Scientist: The site centres on a tryptophan in a helix of a sigma-70 family RNA polymerase sigma factor from Enterococcus. The target sequence is: MKFLNNSIRIVDPLLFNALSQLKENKRQIILLFYFCGFNDREIAELNHMSISGVWYQRQVAIKEMRRYLEGKHYE

The binder is an antibody Fv, starting as: VH: QVQLQESGPGLVAPSQSLSITCTVSGFSLTSSAVNWVRQPPGKGLEWLGMIAYNGDTDYNSALKSRLSISKDNSKSQVFLKMNSLHTDDTARYYCARVTYQGMEYWGQGTTVTVSS VL: DIVLTQSPASLSASVGETVTITCRASGNINDDLAWYQQKQGKSPQLLVYYANNLEDGVPSRFSGSGSGTQYSLKINSLQPDDFGSYYCQHYYDGMTFGGGTKLEIK

Predicted structure:
């Protein structure tokens, strides 16, 4: 998966697909936070956003990924 | 059951400071964010600021110089402080739990009147 | 800072009518928009999040739509319980509310 002029290798196909269905801005925030180790404040500075905006968008993205992953699980 | 309750001074003089406490139950402040919102009489809603799970804060830019939000996780309390009060700061003050859906849970609010 | 402009500021309608309230953002907010209802003397209640998702327990006669800088809340077949004030709010870059729309019974 290409990200910030780098390649991030996502080995799990379900995780790759969950990330891929996010809008680009939300996917970028998830990759920065969970894969690159940035916190919400650092992401806000990088993206020229407010901390509250980054935090909210990250919560929405996590919920979207959870819904995708739950829809792929058997009962 | 998620509940939030604001407690404030009621009446405050101009130029003084406002302190309001939001006491929460049914969720942990270490896993949730809380917003402060106010509403002047007969007017619309105004976002004041947020405190995140880790203690990071964000403020309305027009009010940032006068606002401070803090919390005590062990007491399940969030604190709003506003300095240099003005009569225009008369409003009902709310705290709200923030989820991915937005401000899903609100307190009933507390009225603060700024008057000589 | 992103500014939300709601219109109309007030609206009179009859039970059974369909109404639309609009919210215009001064910049792209990428669907990070919520709608709230506030009845007289009560706390606001969340209706719609992420532009078009209904909060649990909200009647399906409410719907949100829009993208980019233009968003709408539609209320089909107004009920007596729907009268009150409506606010949009973005959470794309900071958080601000629109000015509100007061929906009154005609």
């Amino acid at each position: 998966m290409k990200f910030l002029n780098n390649s991030i290798r996502i080995v799990d196909p379900l995780l790759f697909n969950a990330l891929s269905q996010l809008k680009e801005n939300k996917r970028q925030i998830i990759l920065l936070f969970y894969f690159c180790g940035f916190n919400d404040r650092e992401i806000a500075e990088l993206n020229h956003m407010s901390i509250s905006g980054v935090w909210y968008q990250r919560q929405v993205a996590i919920k979207e990924m959870r819904r995708y992953l739950e829809g792929k699980h058997y009962e | 059951q998620v509940q939030l309750q604001e407690s404030g001074p009621g009446l405050v003089a101009p130029s003084q400071s406002l302190s309001i406490t939001c006491t929460v139950s049914g969720f942990s402040l270490t896993s949730s964010a809380v917003n402060w919102v106010r509403q002047p009489p007969g007017k619309g809603l105004e976002w004041l600021g947020m405190i995140a799970y880790n203690g990071d804060t964000d403020y309305n830019s027009a009010l940032k110089s006068r606002l401070s939000i803090s919390k005590d996780n062990s007491k399940s309390q969030v604190f709003l402080k506003m300095n240099s009060l003005h009569t225009d700061d008369t409003a009902r003050y709310y705290c709200a739990r923030v989820t991915y859906q937005g401000m899903e849970y609100w307190g009933q609010g507390t009225t603060v009147t700024v008057s000589s | 800072d992103i500014v939300l402009t709601q219109s109309p500021a007030s609206l009179s309608a009859s039970v059974g009518e369909t109404v639309t309230i609009t919210c215009r953002a001064s910049g792209n907010i990428n669907d990070d928009l919520a709608w709230y209802q506030q009845k007289q003397g009560k706390s606001p209640q969340l209706l719609v999040y992420y532009a078009n998702n209904l909060e649990d327990g909200v009647p399906s006669r409410f719907s949100g739509s829009g993208s980019g800088t233009q968003y709408s809340l539609k209320i089909n077949s107004l009920q007596p319980d729907d009268f009150g004030s409506y606010y949009c709010q973005h959470y794309y870059d900071g958080m601000t509310f629109g000015g509100g729309t007061k929906l009154e019974i005609k």

How does it meet the target?

Colleague: The heavy chain gathers around that tryptophan, Trp55, and both chains touch neighbouring Tyr56. H: and L: mark the binder's heavy and light chains, unprefixed residues are the target's, and numbering runs sequentially along each chain. All structures and outcomes here are computed, not measured. Each step modifies the incumbent, the best design so far.

Scientist: What does L: aspartate 93 to glycine do?

Colleague: Predicted affinity is lower, so the starting design stays. L:Asp93 rests against Met49 and hydrogen-bonds to the Ser50 backbone. The variant has no reliable pose, but losing the side chain plausibly costs those contacts and loosens CDR-L3.

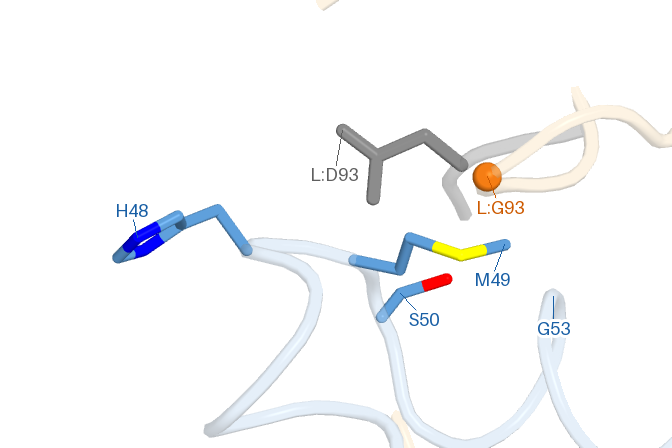
L: aspartate 93 to glycine near Met49 and Ser50, with the old side chain gray, the new residue orange and target residues blue. Dashes in these pictures mark polar contacts in a single prediction; a bond that most other predictions lack is treated as absent in the text.

Scientist: How about H: tyrosine 100 to leucine with H: glycine 102 to leucine?

Colleague: The pair is predicted to impair binding and is dropped. In CDR-H3, H:Tyr100 lies across Gln59, Val60 and Lys63, while H:Gly102 grazes Tyr56. The new arrangement is uncertain. Either losing the ring or adding bulk beside Tyr56 could be responsible.

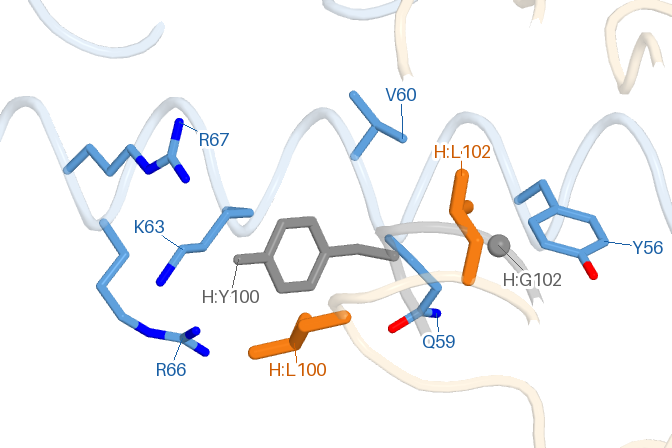
H: tyrosine 100 and H: glycine 102 to leucine, overlaid on the earlier pose near Tyr56, Gln59, Val60 and Lys63.

Scientist: And H: aspartate 58 to histidine, L: tyrosine 50 to lysine and L: glycine 94 to leucine?

Colleague: Predicted affinity decreases sharply, and the incumbent stands. H:Asp58 hydrogen-bonds to the side chain and backbone of Ser52, the L:Gly94 backbone bonds to Ser50, and L:Tyr50 covers Lys26, Val60 and Glu64. The variant cannot be placed confidently. Larger residues may crowd the serines, and the new lysine may repel Lys26.

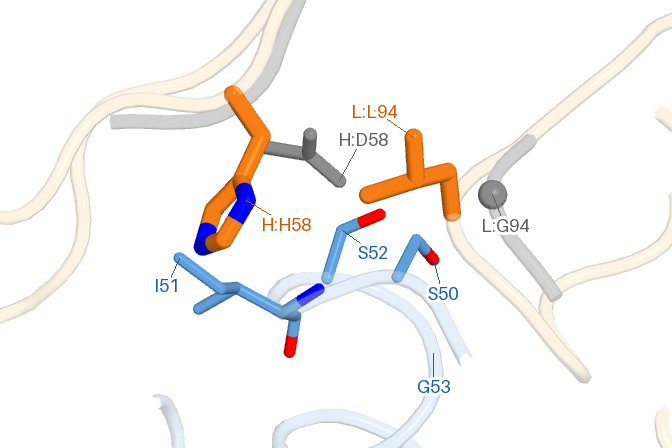
H: aspartate 58 to histidine and L: glycine 94 to leucine, overlaid on the earlier pose near Ser50 and Ser52.

Scientist: What happens with H: alanine 52 to isoleucine?

Colleague: Predicted affinity is much higher, and this becomes the incumbent. In CDR-H2, H:Ala52 hardly reaches Trp55, whereas H:Ile52 packs against it. A larger hydrophobic side chain suits the broad indole ring and probably buries more of it. The loop also seems better seated: H:Tyr53 gains a hydrogen bond to Asp40, and H:Asp56 settles against Arg41 and Ile51.

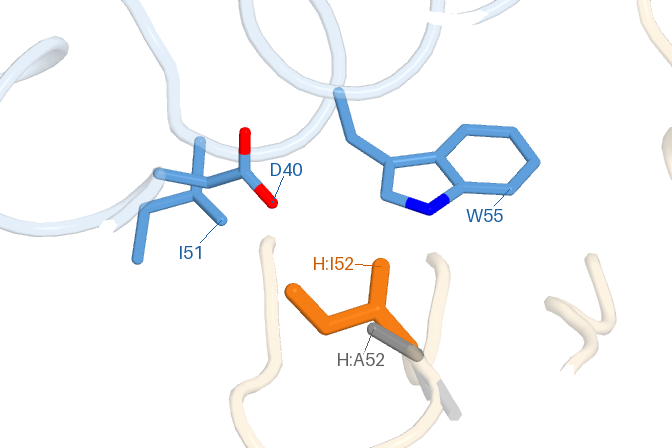
H: alanine 52 to isoleucine beside Asp40, Ile51 and Trp55.

Scientist: What about H: methionine 50 to leucine with L: tyrosine 92 to serine?

Colleague: Together they are predicted to improve binding, and both carry forward. H:Leu50 keeps the methionine's contact with Ser52 but leaves Trp55. L:Ser92 only brushes the target, giving up the tyrosine's packing and backbone hydrogen bond at Gln57. Elsewhere, L:Asp32 now meets Tyr56, while L:Gly94 and L:Met95 gain contacts with Ser52, and the heavy chain loses some with Ile51 and Tyr56. This mixed exchange does not clearly explain the gain, and neither substitution can claim it alone.

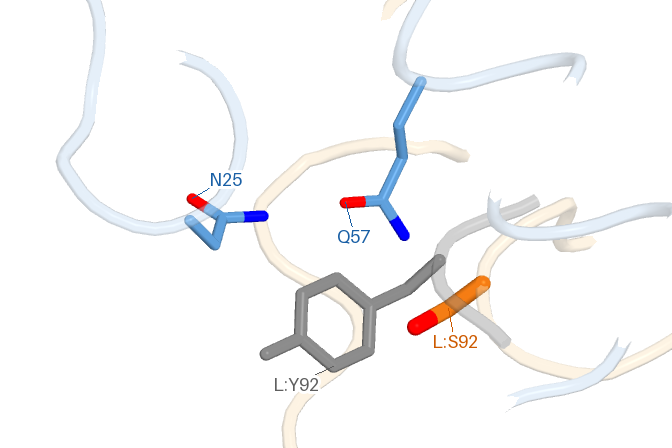
L: tyrosine 92 to serine near Asn25 and Gln57.

Scientist: How do H: isoleucine 52 to threonine and L: aspartate 32 to serine fare?

Colleague: Predicted affinity is far lower, so neither is kept. H:Thr52 still touches Trp55, though with a smaller, more polar side chain. In CDR-L1, L:Ser32 hydrogen-bonds to Gln57, replacing the aspartate's salt bridge to Lys26 and contact with Tyr56. H:Tyr53 also loses its bond to Asp40, and L:Met95 leaves Trp55. Both poorer burial and the missing charge pair could contribute.

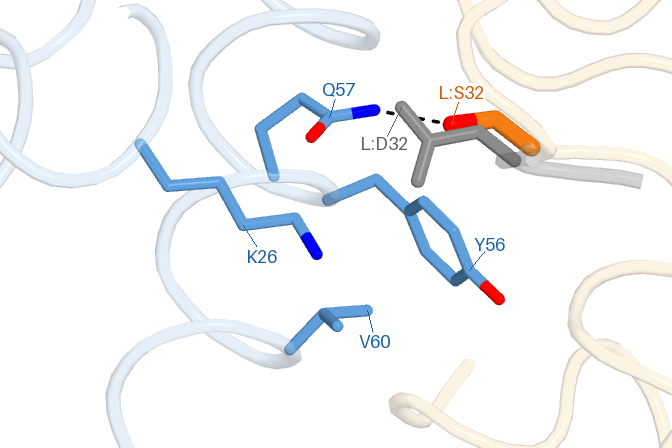
L: aspartate 32 to serine among Lys26, Tyr56 and Gln57.

Scientist: Suppose the step is H: aspartate 58 to phenylalanine with H: valine 98 to threonine?

Colleague: That is predicted to impair binding severely, and the incumbent remains. No dependable pose emerges. Phenylalanine cannot reproduce the aspartate's hydrogen bonds to Ser52, and threonine puts a hydroxyl where H:Val98 lies against Trp55, so the chemistry looks mismatched at both places.

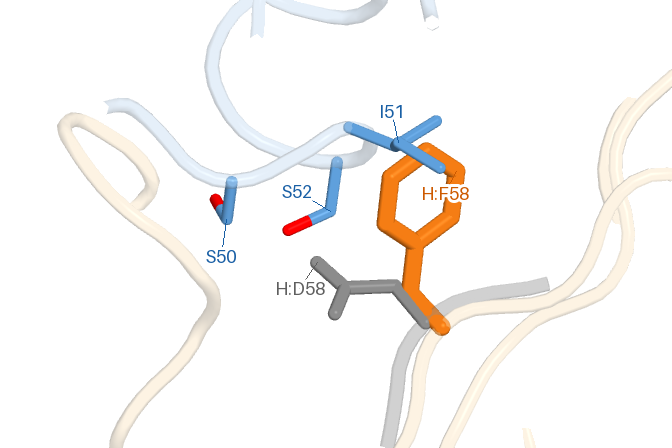
H: aspartate 58 to phenylalanine, overlaid on the earlier pose near Ser50, Ile51 and Ser52.

Scientist: And L: glycine 94 to asparagine alone?

Colleague: Predicted affinity decreases, so glycine stays. Its backbone hydrogen-bonds to Ser50 and Ser52, whereas L:Asn94 only skims them, and L:Met95 again leaves Trp55. New light-chain contacts with Glu64, Gln57 and Ser50 apparently do not compensate. Glycine's small size and flexibility probably let this loop approach the serines closely.

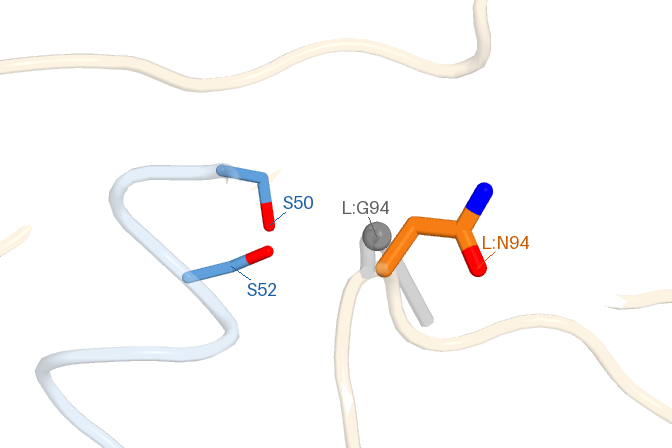
L: glycine 94 to asparagine beside Ser50 and Ser52.

Scientist: What follows from L: aspartate 32 to arginine?

Colleague: Predicted affinity is much lower, and aspartate is retained. L:Arg32 lies against Gln57 and hydrogen-bonds to it, but the Lys26 salt bridge and Tyr56 contact disappear. So do the bridge from L:Asp31 to Lys23 and the contact of L:Met95 with Trp55. A positive charge likely suits this lysine patch poorly. The earlier serine variant is consistent with a preference for an acid here.

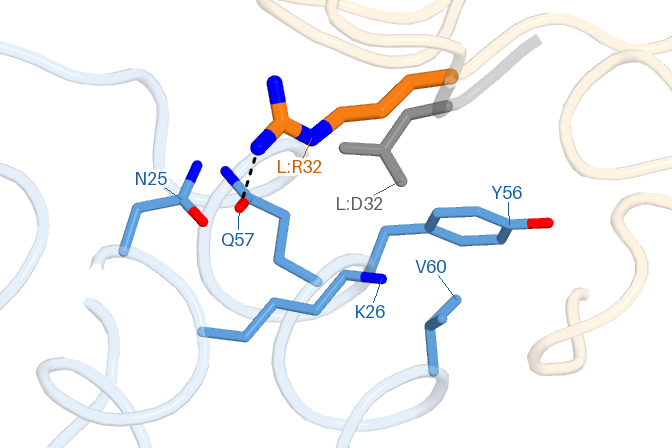
L: aspartate 32 to arginine near Lys26, Tyr56 and Gln57.

Scientist: What about H: tyrosine 100 to phenylalanine, L: tyrosine 91 to leucine and L: serine 92 to tyrosine?

Colleague: Predicted affinity increases, and all three join the incumbent. H:Phe100 preserves the packing on Gln59, Val60 and Lys63 and a backbone hydrogen bond to Tyr56, so the hydroxyl seems dispensable. L:Leu91 meets Tyr56 as the tyrosine does. Restoring L:Tyr92 recovers the packing and backbone bond at Gln57, and L:Met95 gains contact with Tyr56. Those additions may explain the gain, but no single substitution is isolated.

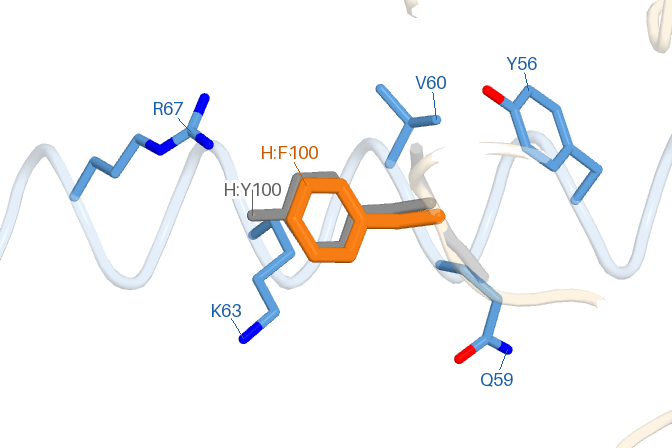
H: tyrosine 100 to phenylalanine beside Tyr56, Gln59, Val60 and Lys63.

Scientist: How does H: phenylalanine 100 to leucine with L: asparagine 30 to aspartate compare?

Colleague: Predicted affinity is about unchanged, and the incumbent stays. H:Leu100 loses Val60 but keeps the other contacts. L:Asp30 rests against Lys23, which the asparagine scarcely reaches. The effects may be small or may cancel. Since leucine is tolerated here, H:Leu102 becomes the likelier cause of the earlier double-leucine result, although the backgrounds differ.

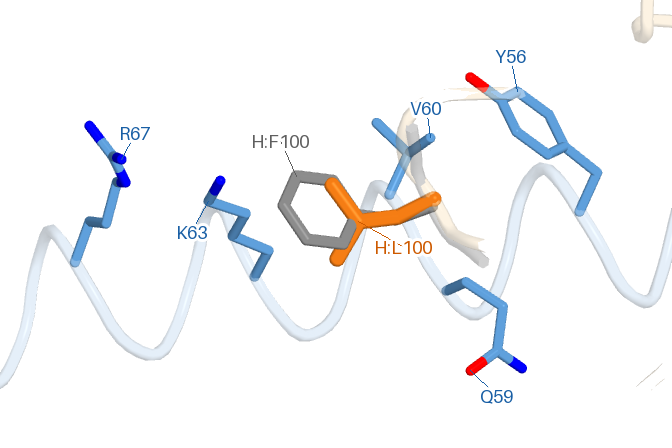
H: phenylalanine 100 to leucine near Gln59, Val60 and Lys63.

Scientist: And H: alanine 33 to tyrosine, H: valine 98 to glutamate and L: leucine 91 to tyrosine?

Colleague: They are predicted to impair binding greatly and are set aside. H:Ala33 and H:Val98 both touch Trp55, and L:Leu91 touches Tyr56. The variant's contacts are uncertain. Earlier incumbents accommodate L:Tyr91, so suspicion falls on the added bulk or charge beside the tryptophan.

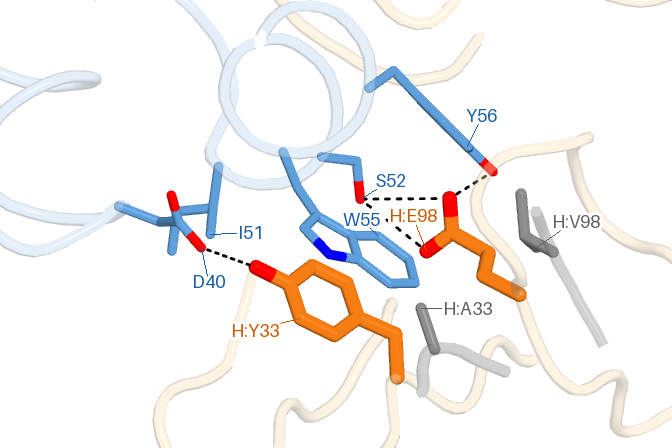
H: alanine 33 to tyrosine and H: valine 98 to glutamate around Trp55 and Tyr56.

Scientist: What of H: alanine 33 to leucine, H: aspartate 58 to asparagine and L: glycine 94 to glutamine?

Colleague: Predicted affinity decreases steeply, and none is adopted. Without a trustworthy pose, the causes remain guesses. Leucine may crowd Trp55 where alanine fits, neutral asparagine may accept weaker hydrogen bonds from Ser52, and glutamine may disturb the backbone bonds that glycine makes to Ser50 and Ser52.

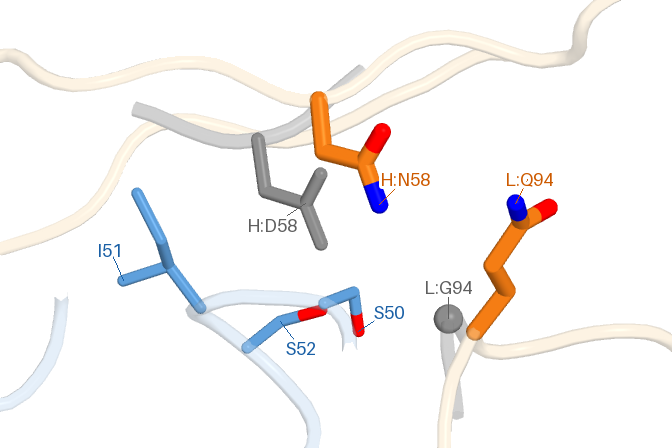
H: aspartate 58 to asparagine and L: glycine 94 to glutamine beside Ser50, Ile51 and Ser52.

Scientist: How about H: isoleucine 52 to histidine, H: aspartate 56 to glycine and L: tyrosine 49 to glutamate?

Colleague: The incumbent holds, because predicted affinity is far lower. The variant has no convincing placement. Histidine brings polarity to the isoleucine's contact with Trp55, and glycine cannot form the H:Asp56 salt bridge to Arg41. Framework residue L:Tyr49 only grazes Arg67, which makes the heavy-chain substitutions the more obvious suspects.

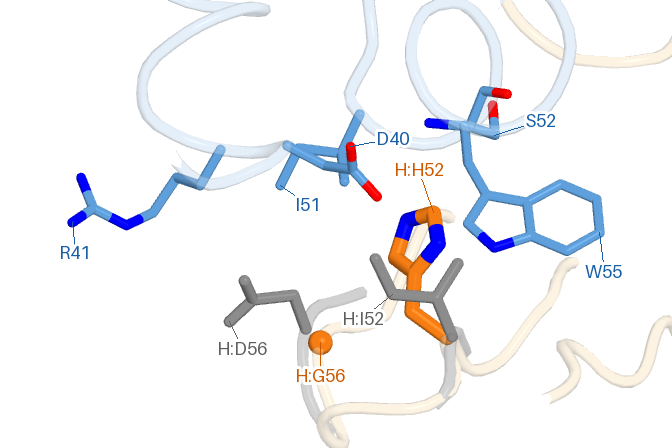
H: isoleucine 52 to histidine and H: aspartate 56 to glycine near Asp40, Arg41 and Trp55.

Scientist: And H: isoleucine 52 to aspartate, L: aspartate 31 to asparagine and L: leucine 91 to asparagine?

Colleague: This combination is predicted to impair binding strongly and is not kept. Its pose is unresolved. Polar side chains replace the hydrophobic ones against Trp55 and Tyr56, and H:Asp52 might also repel nearby Asp40. L:Asp31 has only marginal contact with Lys23 in the incumbent, though its share cannot be separated.

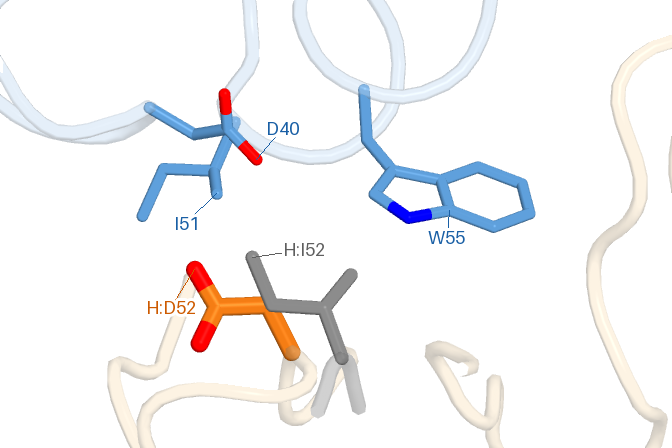
H: isoleucine 52 to aspartate beside Asp40, Ile51 and Trp55.

Scientist: Which design comes out best overall?

Colleague: The one carrying H:Leu50, H:Ile52, H:Phe100 and L:Leu91, with L:Tyr92 back as it starts. Its predicted affinity is much higher than the starting design's, and its interface is modelled confidently. Its sequence is: VH: QVQLQESGPGLVAPSQSLSITCTVSGFSLTSSAVNWVRQPPGKGLEWLGLIIYNGDTDYNSALKSRLSISKDNSKSQVFLKMNSLHTDDTARYYCARVTFQGMEYWGQGTTVTVSS VL: DIVLTQSPASLSASVGETVTITCRASGNINDDLAWYQQKQGKSPQLLVYYANNLEDGVPSRFSGSGSGTQYSLKINSLQPDDFGSYYCQHLYDGMTFGGGTKLEIK

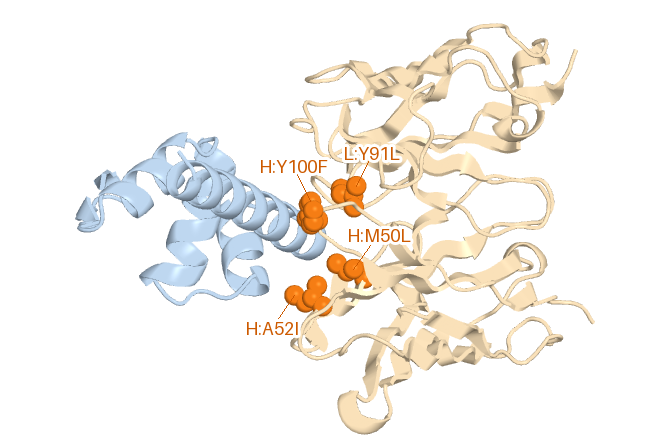
The final complex, with the target pale blue, the binder pale orange and side chains that differ from the start as orange spheres.

Scientist: So what does this target want from a binder?

Colleague: The predictions favor a fitted hydrophobic surface around Trp55 and Tyr56. H:Ile52 is the clearest gain, working alongside small H:Ala33 and nonpolar H:Val98, L:Leu91 and L:Met95. Further along the helix, H:Phe100 covers Gln59, Val60 and Lys63, with leucine apparently tolerated, and L:Tyr92 meets Gln57.

Around that core, they favor acidic side chains: L:Asp32 for Lys26, H:Asp56 for Arg41, H:Asp58 for Ser52 and L:Asp93 for Ser50, with L:Gly94 letting the backbone reach both serines.

Single substitutions argue against reversing the charge of L:Asp32, stripping L:Asp93 or enlarging L:Gly94. Combined steps suggest, less specifically, avoiding replacement of H:Asp58, extra bulk at H:Ala33, and polar or charged side chains in place of the hydrophobic ones against Trp55 and Tyr56.